The target is a DUF4402 domain-containing protein from Flavobacteriaceae.

Target sequence: MKPLKTIFLGLLFLIAANLSAQNFYIYPEQALEFGDFIVAGTGGTVTVTNSGMRSSSGTIQLLNSEYYPAIFTISTDNPAPINIIIEVSRESLINSEGTTMMMASVSTIADTYTIQAGKPVQVRIGGTIQVNSGVFSPGEFQGNISITVSPNSE

Starting binder sequence: SLQETRRYELDGDQVSLMLSDARDAQGRPRYRVAAAVVFDKPDPRTGERILDAHPEFSILAPTSDPDEAFDIAFAEMERRFAELRARYG

The two are predicted to dock like this:
Amino acid sequence: MKPLKTIFLGLLFLIAANLSAQNFYIYPEQALEFGDFIVAGTGGTVTVTNSGMRSSSGTIQLLNSEYYPAIFTISTDNPAPINIIIEVSRESLINSEGTTMMMASVSTIADTYTIQAGKPVQVRIGGTIQVNSGVFSPGEFQGNISITVSPNSE
Amino acid sequence: SLQETRRYELDGDQVSLMLSDARDAQGRPRYRVAAAVVFDKPDPRTGERILDAHPEFSILAPTSDPDEAFDIAFAEMERRFAELRARYG
């Protein structure tokens, strides 16, 4: 009697734990990189779009260099579709000499997605940095962005 | 241009290293490796599972060997991991 009740309660706990957890995964594939530029005068912006285009404004002079949007793959083992929410936070940028700059904004195509087993999604994230004259440091800058993936219970 | 991502595990958490082509100050071909950690944790408000991906650093590896560049970046992630987990884990 006691061993059987104990086993049943343990099994129920495992089932309940599985029902409360969603099996989804995130795979960082590519870092957000703004490349190299020169800051002259009062400064301006550098933008990398989620489609991978780079532009500048103000007194920024872009240099020939590599630049990339951030890319994350999000997948699930769940055979039924699940909805997820992507939240992106801004963090400081650091160049190769340790100088930091502020990220003004980030951009995504969407902040909600539907995933299903065998149907992962790629989340592409661009960004814009504001570079003021008081932060003069030539070099290659890399965006540090964080994403949080959570279930969307609708 | 070479782009490659390798995945590792530190103390149960995923570490991703993202390698791309770069040049050093003398114009020599090198590799840049960016690092991110994925933390699997409960939402403190709802208790639901969330995944947080945090980029930590990027380095210009002083080598033309991509395997060595990944080794250098992984060693740097090992040095930083305890603080990163304490902050975001």

Nothing here has been measured: all structures and effects on binding are computed predictions.

## Variant 1: S16A

The S16A variant is predicted to bind less strongly than the starting design. Serine and alanine both rest against target P28 from the binder's second strand, so the contacts do not explain the loss. The start remains the current lead.

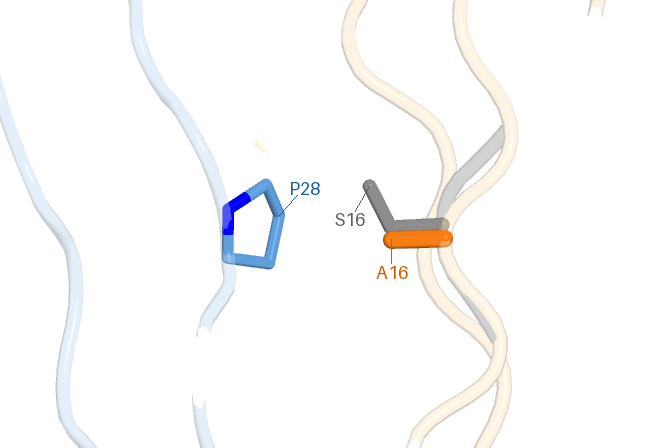
S16A beside target P28, with the old side chain gray, the new one orange and target residues blue. Each close-up shows one of several predicted models, with close polar atoms joined by dashes; the text counts only contacts that most of the models share.

## Variant 2: R7I + A34I + E48I

R7I + A34I + E48I makes predicted binding much weaker, leaving no reliable pose. In the current lead, binder R7 lies against target Y27, hydrogen-bonds to the P28 backbone and forms a salt bridge with E29. Isoleucine cannot supply those polar bonds, but the mutations at binder A34, near target A31, and binder E48, against target P151, may also contribute.

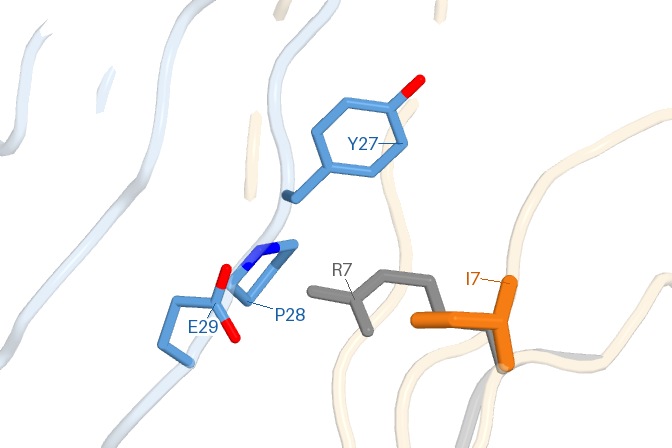
R7I overlaid on the earlier pose, with target Y27, P28 and E29.

## Variant 3: R7Y + R49E + L51Q

Predicted affinity after R7Y + R49E + L51Q falls sharply, again without a dependable pose. Besides removing the charge of binder R7, the variant reverses that of peripheral R49 and puts a polar amide in place of L51, which covers target F24, Y25 and I26. Losing this hydrophobic cover is a plausible cause, though untested alone.

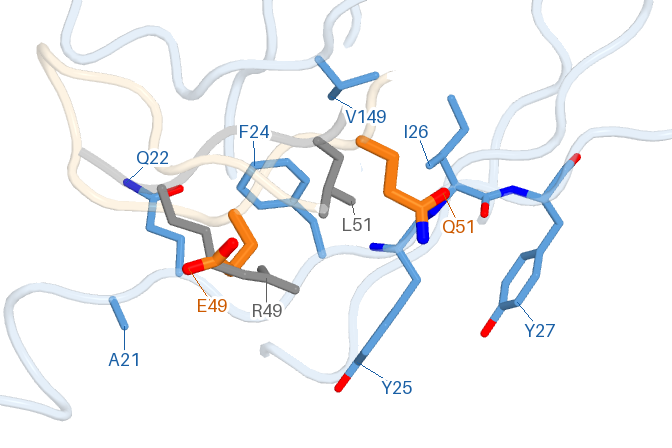
L51Q and R49E overlaid on the earlier pose, near target Q22, F24, Y25, I26 and V149.

## Variant 4: R32S

The expectation is that R32S greatly weakens binding. Arginine reaches from the binder's third strand to a salt bridge with target E140, whereas serine hydrogen-bonds to target Q142. The pose shifts, and binder R7 loses its bond to the target P28 backbone, suggesting that the charge pair helps position the whole binder.

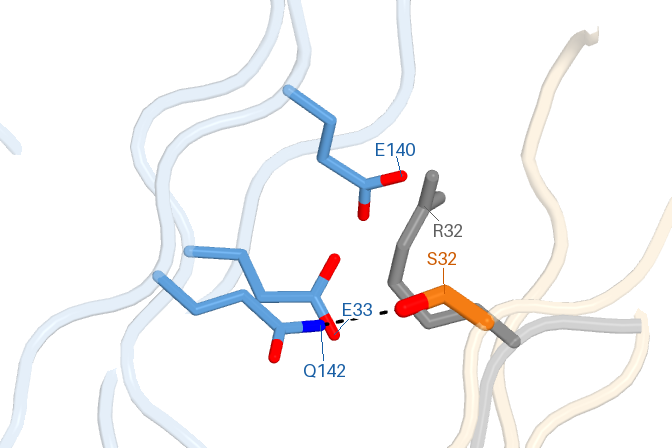
R32S with target E33, E140 and Q142.

## Variant 5: R7W + M18I + A34R

Consider R7W + M18I + A34R. It is predicted to hurt binding severely, and no pose can be trusted. Binder M18 ordinarily stretches across target P28 through A31, which a shorter, branched isoleucine may cover poorly. Positions 7 and 34 also gain bulk, so the causes cannot be separated.

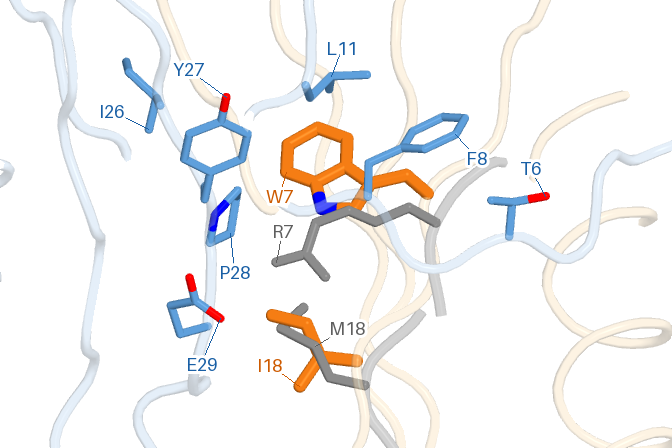
R7W and M18I, with target residues including I26, Y27, P28 and E29.

## Variant 6: P55T

The P55T variant is predicted to bind more strongly and becomes the current lead. The binder's fourth strand pairs with the target strand carrying I147 and V149. Proline sits against target N144 and I145 but has no backbone NH to donate. Threonine makes a backbone-to-backbone hydrogen bond with target I145, probably helping by extending the pairing.

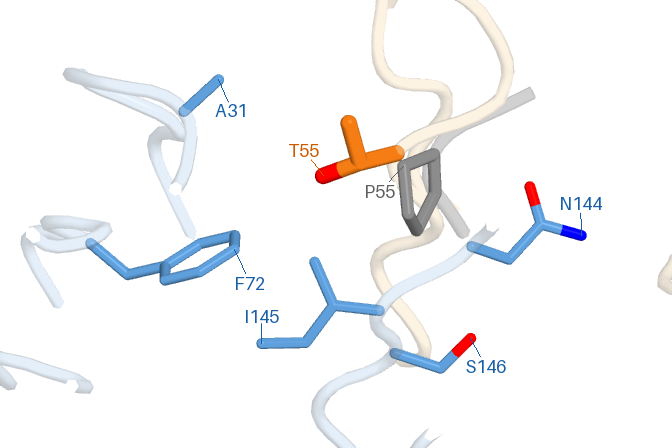
P55T with target A31, F72, N144, I145 and S146.

## Variant 7: L60E

L60E makes predicted binding essentially no different. Neither side chain keeps a steady contact with the target from this spot on the fifth strand, and the mutation is not retained.

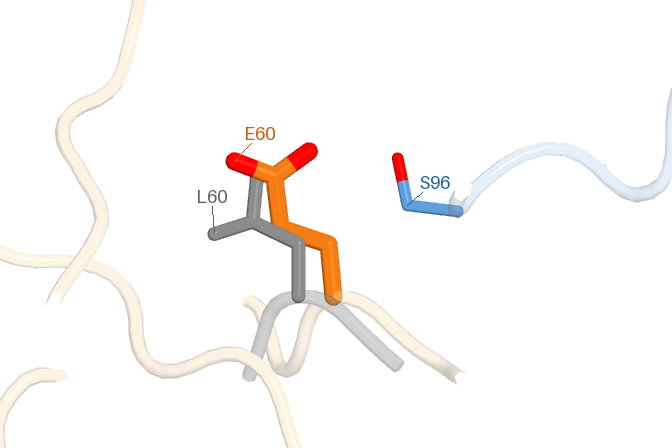
L60E with target S96.

## Variant 8: T5V + D52E + F81H

Predicted affinity after T5V + D52E + F81H improves, and all three enter the current lead. Binder position 5 trades a hydrogen bond to the target E29 backbone for packing against that residue. The longer acid at 52 keeps the hydrogen bond to target T148, while helix position 81 has no steady target contact either way. The contacts single out no cause.

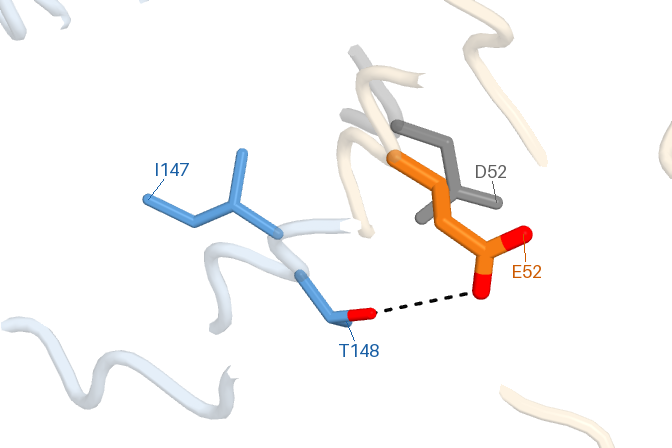
D52E with target I147 and T148.

## Variant 9: E56K

The model suggests that E56K leaves binding about unchanged. In this binder loop, lysine turns a like-charge encounter with target E91 into a salt bridge and adds a hydrogen bond to target S146. However, binder T55 loses a bond to the target I145 backbone, which may offset the gains. Glutamate stays in the current lead.

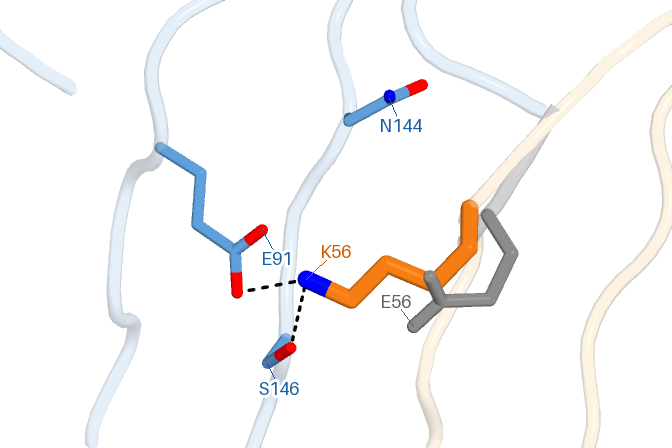
E56K with target E91, N144 and S146.

## Variant 10: S1G

Take S1G, which has no appreciable effect on predicted binding and is not kept. The terminal serine's hydrogen bond to target Y68 disappears, as does one between binder Y88 and target E91. Both appear dispensable here.

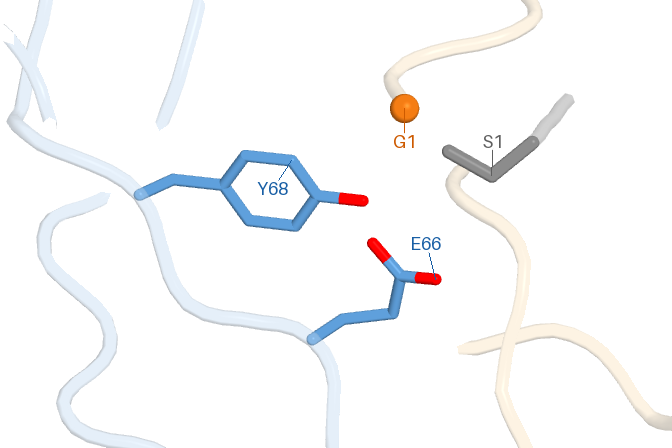
S1G with target E66 and Y68.

## Variant 11: A53L

The A53L variant is expected to bind less strongly. Alanine fits against target I26 and F72 from the paired strand. Leucine keeps the backbone bond to target I147 but leaves F72, touching I26, P28 and I147. The pose shifts, breaking hydrogen bonds to target T148, N144 and E91. The space seems too tight for leucine.

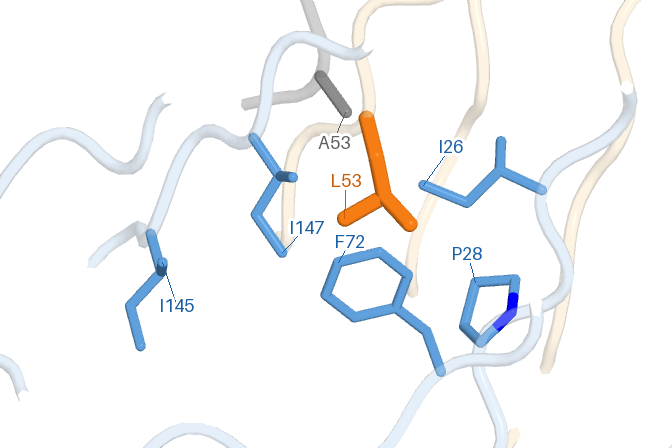
A53L with target I26, P28, F72, I145 and I147.

## Variant 12: Q3F + A34E + E52A

Q3F + A34E + E52A makes predicted binding weaker. Binder position 3 loses its light contact with target Q30 and Y68, the new glutamate at 34 approaches the like charge of target E33, and alanine at 52 cannot hydrogen-bond to target T148. Any of these could contribute.

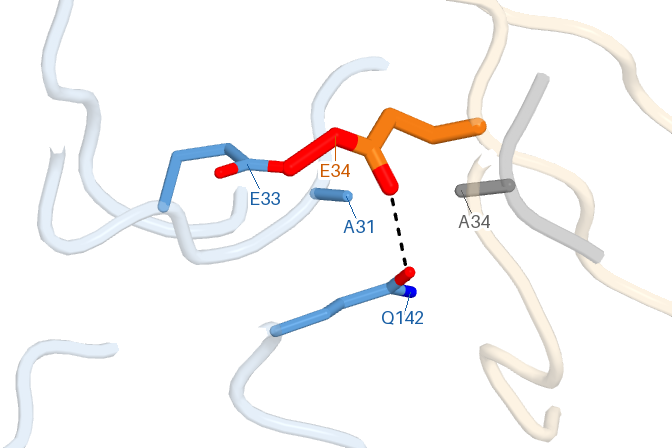
A34E with target A31, E33 and Q142.

## Variant 13: R7Y + A36N + F57M

Predicted affinity after R7Y + A36N + F57M is reduced. Tyrosine retains the contacts with target Y27 and P28, so it is compatible with docking, but it forfeits the E29 salt bridge. Binder N36 still meets target P28, while M57 drifts out of contact. Bonds to target I145 and N144 also vanish, leaving the responsible mutation uncertain.

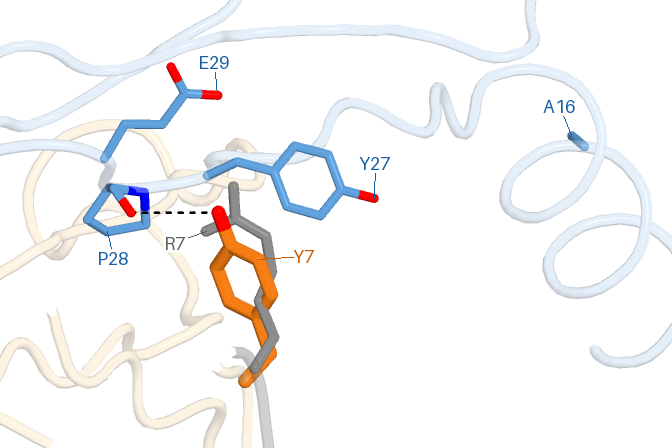
R7Y with target A16, Y27, P28 and E29.

## Variant 14: S1K + L51F + E56D

The expectation is that S1K + L51F + E56D weakens binding. Phenylalanine preserves the backbone bond to target V149 and the packing on F24 and I26, but misses Y25. The other mutations give up hydrogen bonds to target Y68 and N144. Leucine may fit this patch better than a rigid ring, although the combination cannot establish that.

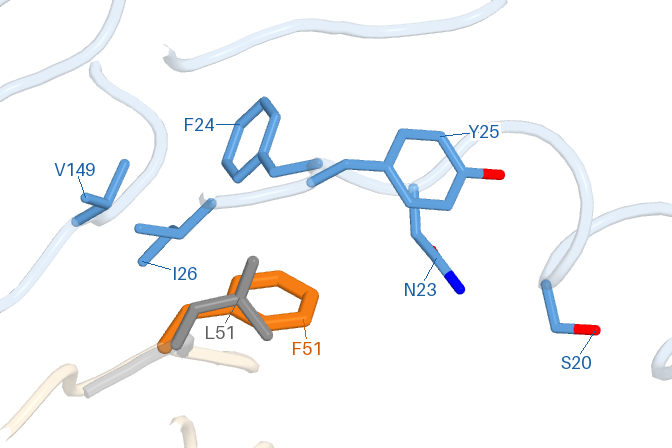
L51F with target residues including F24, Y25, I26 and V149.

## Variant 15: R49K

Next comes R49K, which leaves predicted binding much the same. Where arginine only grazes the target, lysine lies against target F24 and hydrogen-bonds to its backbone. Binder E52 and T55 each lose a hydrogen bond, perhaps cancelling the benefit, and the current lead keeps arginine.

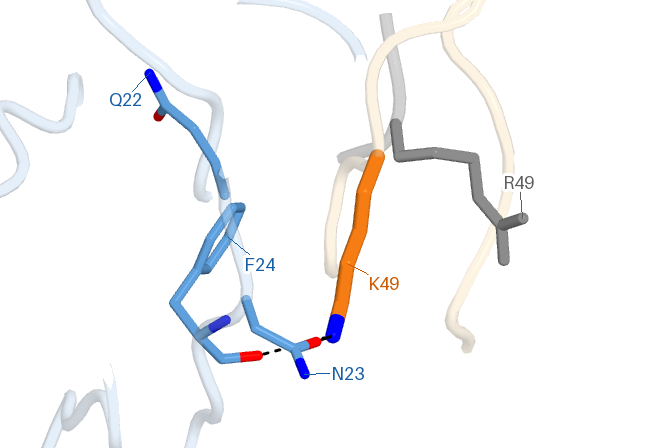
R49K with target Q22, N23 and F24.

## Variant 16: E56P

The E56P variant is predicted to bind more strongly and becomes the current lead. Proline removes the acid near target E91 and packs against target N144 in place of a backbone hydrogen bond. Binder H54 switches its hydrogen bond from target S146 to N144, and binder T55 gains contact with target A31. Since lysine also removed the repulsion without a net gain, proline probably helps by shaping the loop.

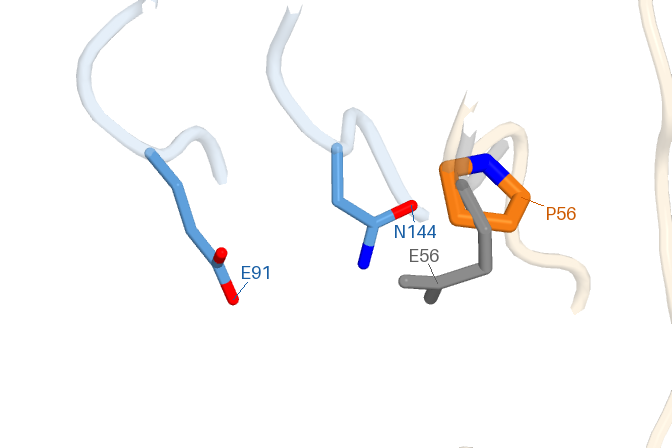
E56P with target E91 and N144.

## Variant 17: H54F

H54F makes predicted binding weaker. Both rings lie against target N144 and S146, but only histidine can hydrogen-bond to N144. Packing on target Y68 and E91 is lost elsewhere too. This polar patch appears to prefer a polar ring.

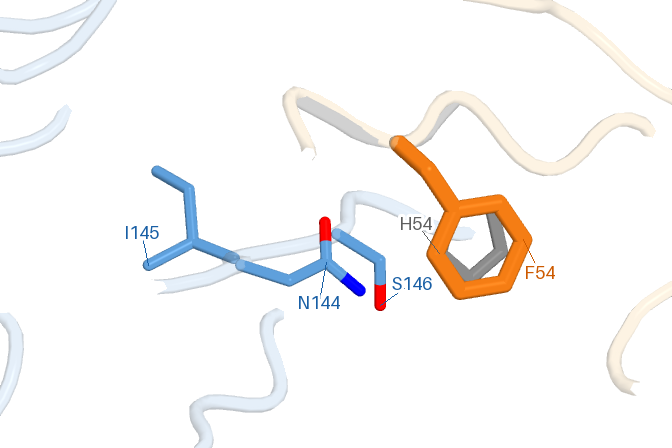
H54F with target N144, I145 and S146.

## Variant 18: A34G

Predicted affinity after A34G is about unchanged, and alanine is retained. Either residue merely brushes target A31. Gains elsewhere, including a salt bridge from binder R23 to target E66, may be balanced by lost packing from binder Q3 and T55.

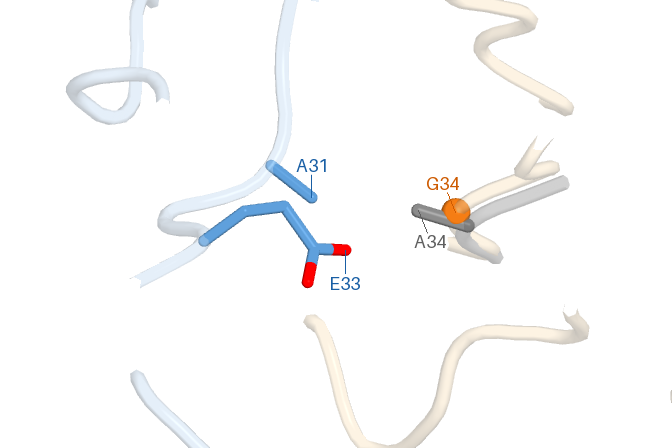
A34G with target A31 and E33.

## What the predictions favor

The best design is variant 16, carrying T5V + D52E + P55T + E56P + F81H. It has a confidently modelled interface and is predicted to bind far better than the start.

Final binder sequence: SLQEVRRYELDGDQVSLMLSDARDAQGRPRYRVAAAVVFDKPDPRTGERILEAHTPFSILAPTSDPDEAFDIAFAEMERRHAELRARYG

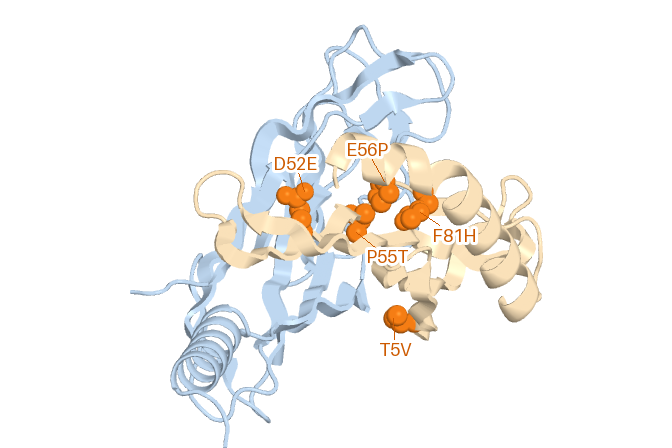
The final complex, with the target pale blue, the binder pale orange and the mutated side chains as orange spheres.

The predictions favor a binder strand whose backbone pairs with target V149, I147 and I145 through positions 51, 53 and 55. Along it, they favor leucine at 51 over target F24 to I26, a small residue at 53 against target I26 and F72, and a hydrogen-bonding ring at 54. An acid at 52 bonds to target T148. Proline suits loop position 56, whereas 55 does better with threonine and its free backbone NH.

Around this strand, the modelled interface uses binder S16, M18, A36 and V38 to surround target P28, and arginines at 32 and 7 to pair with target E140 and E29. The case for R32 is direct, while those for R7, L51 and the acid at 52 rest on combined mutations.

The predictions argue against bulk at 53, removing the charge at 32 or stripping the polar groups from 16 and 54, and more tentatively against an acid beside target E33. An added salt bridge or hydrogen bond need not improve predicted binding when other contacts give way.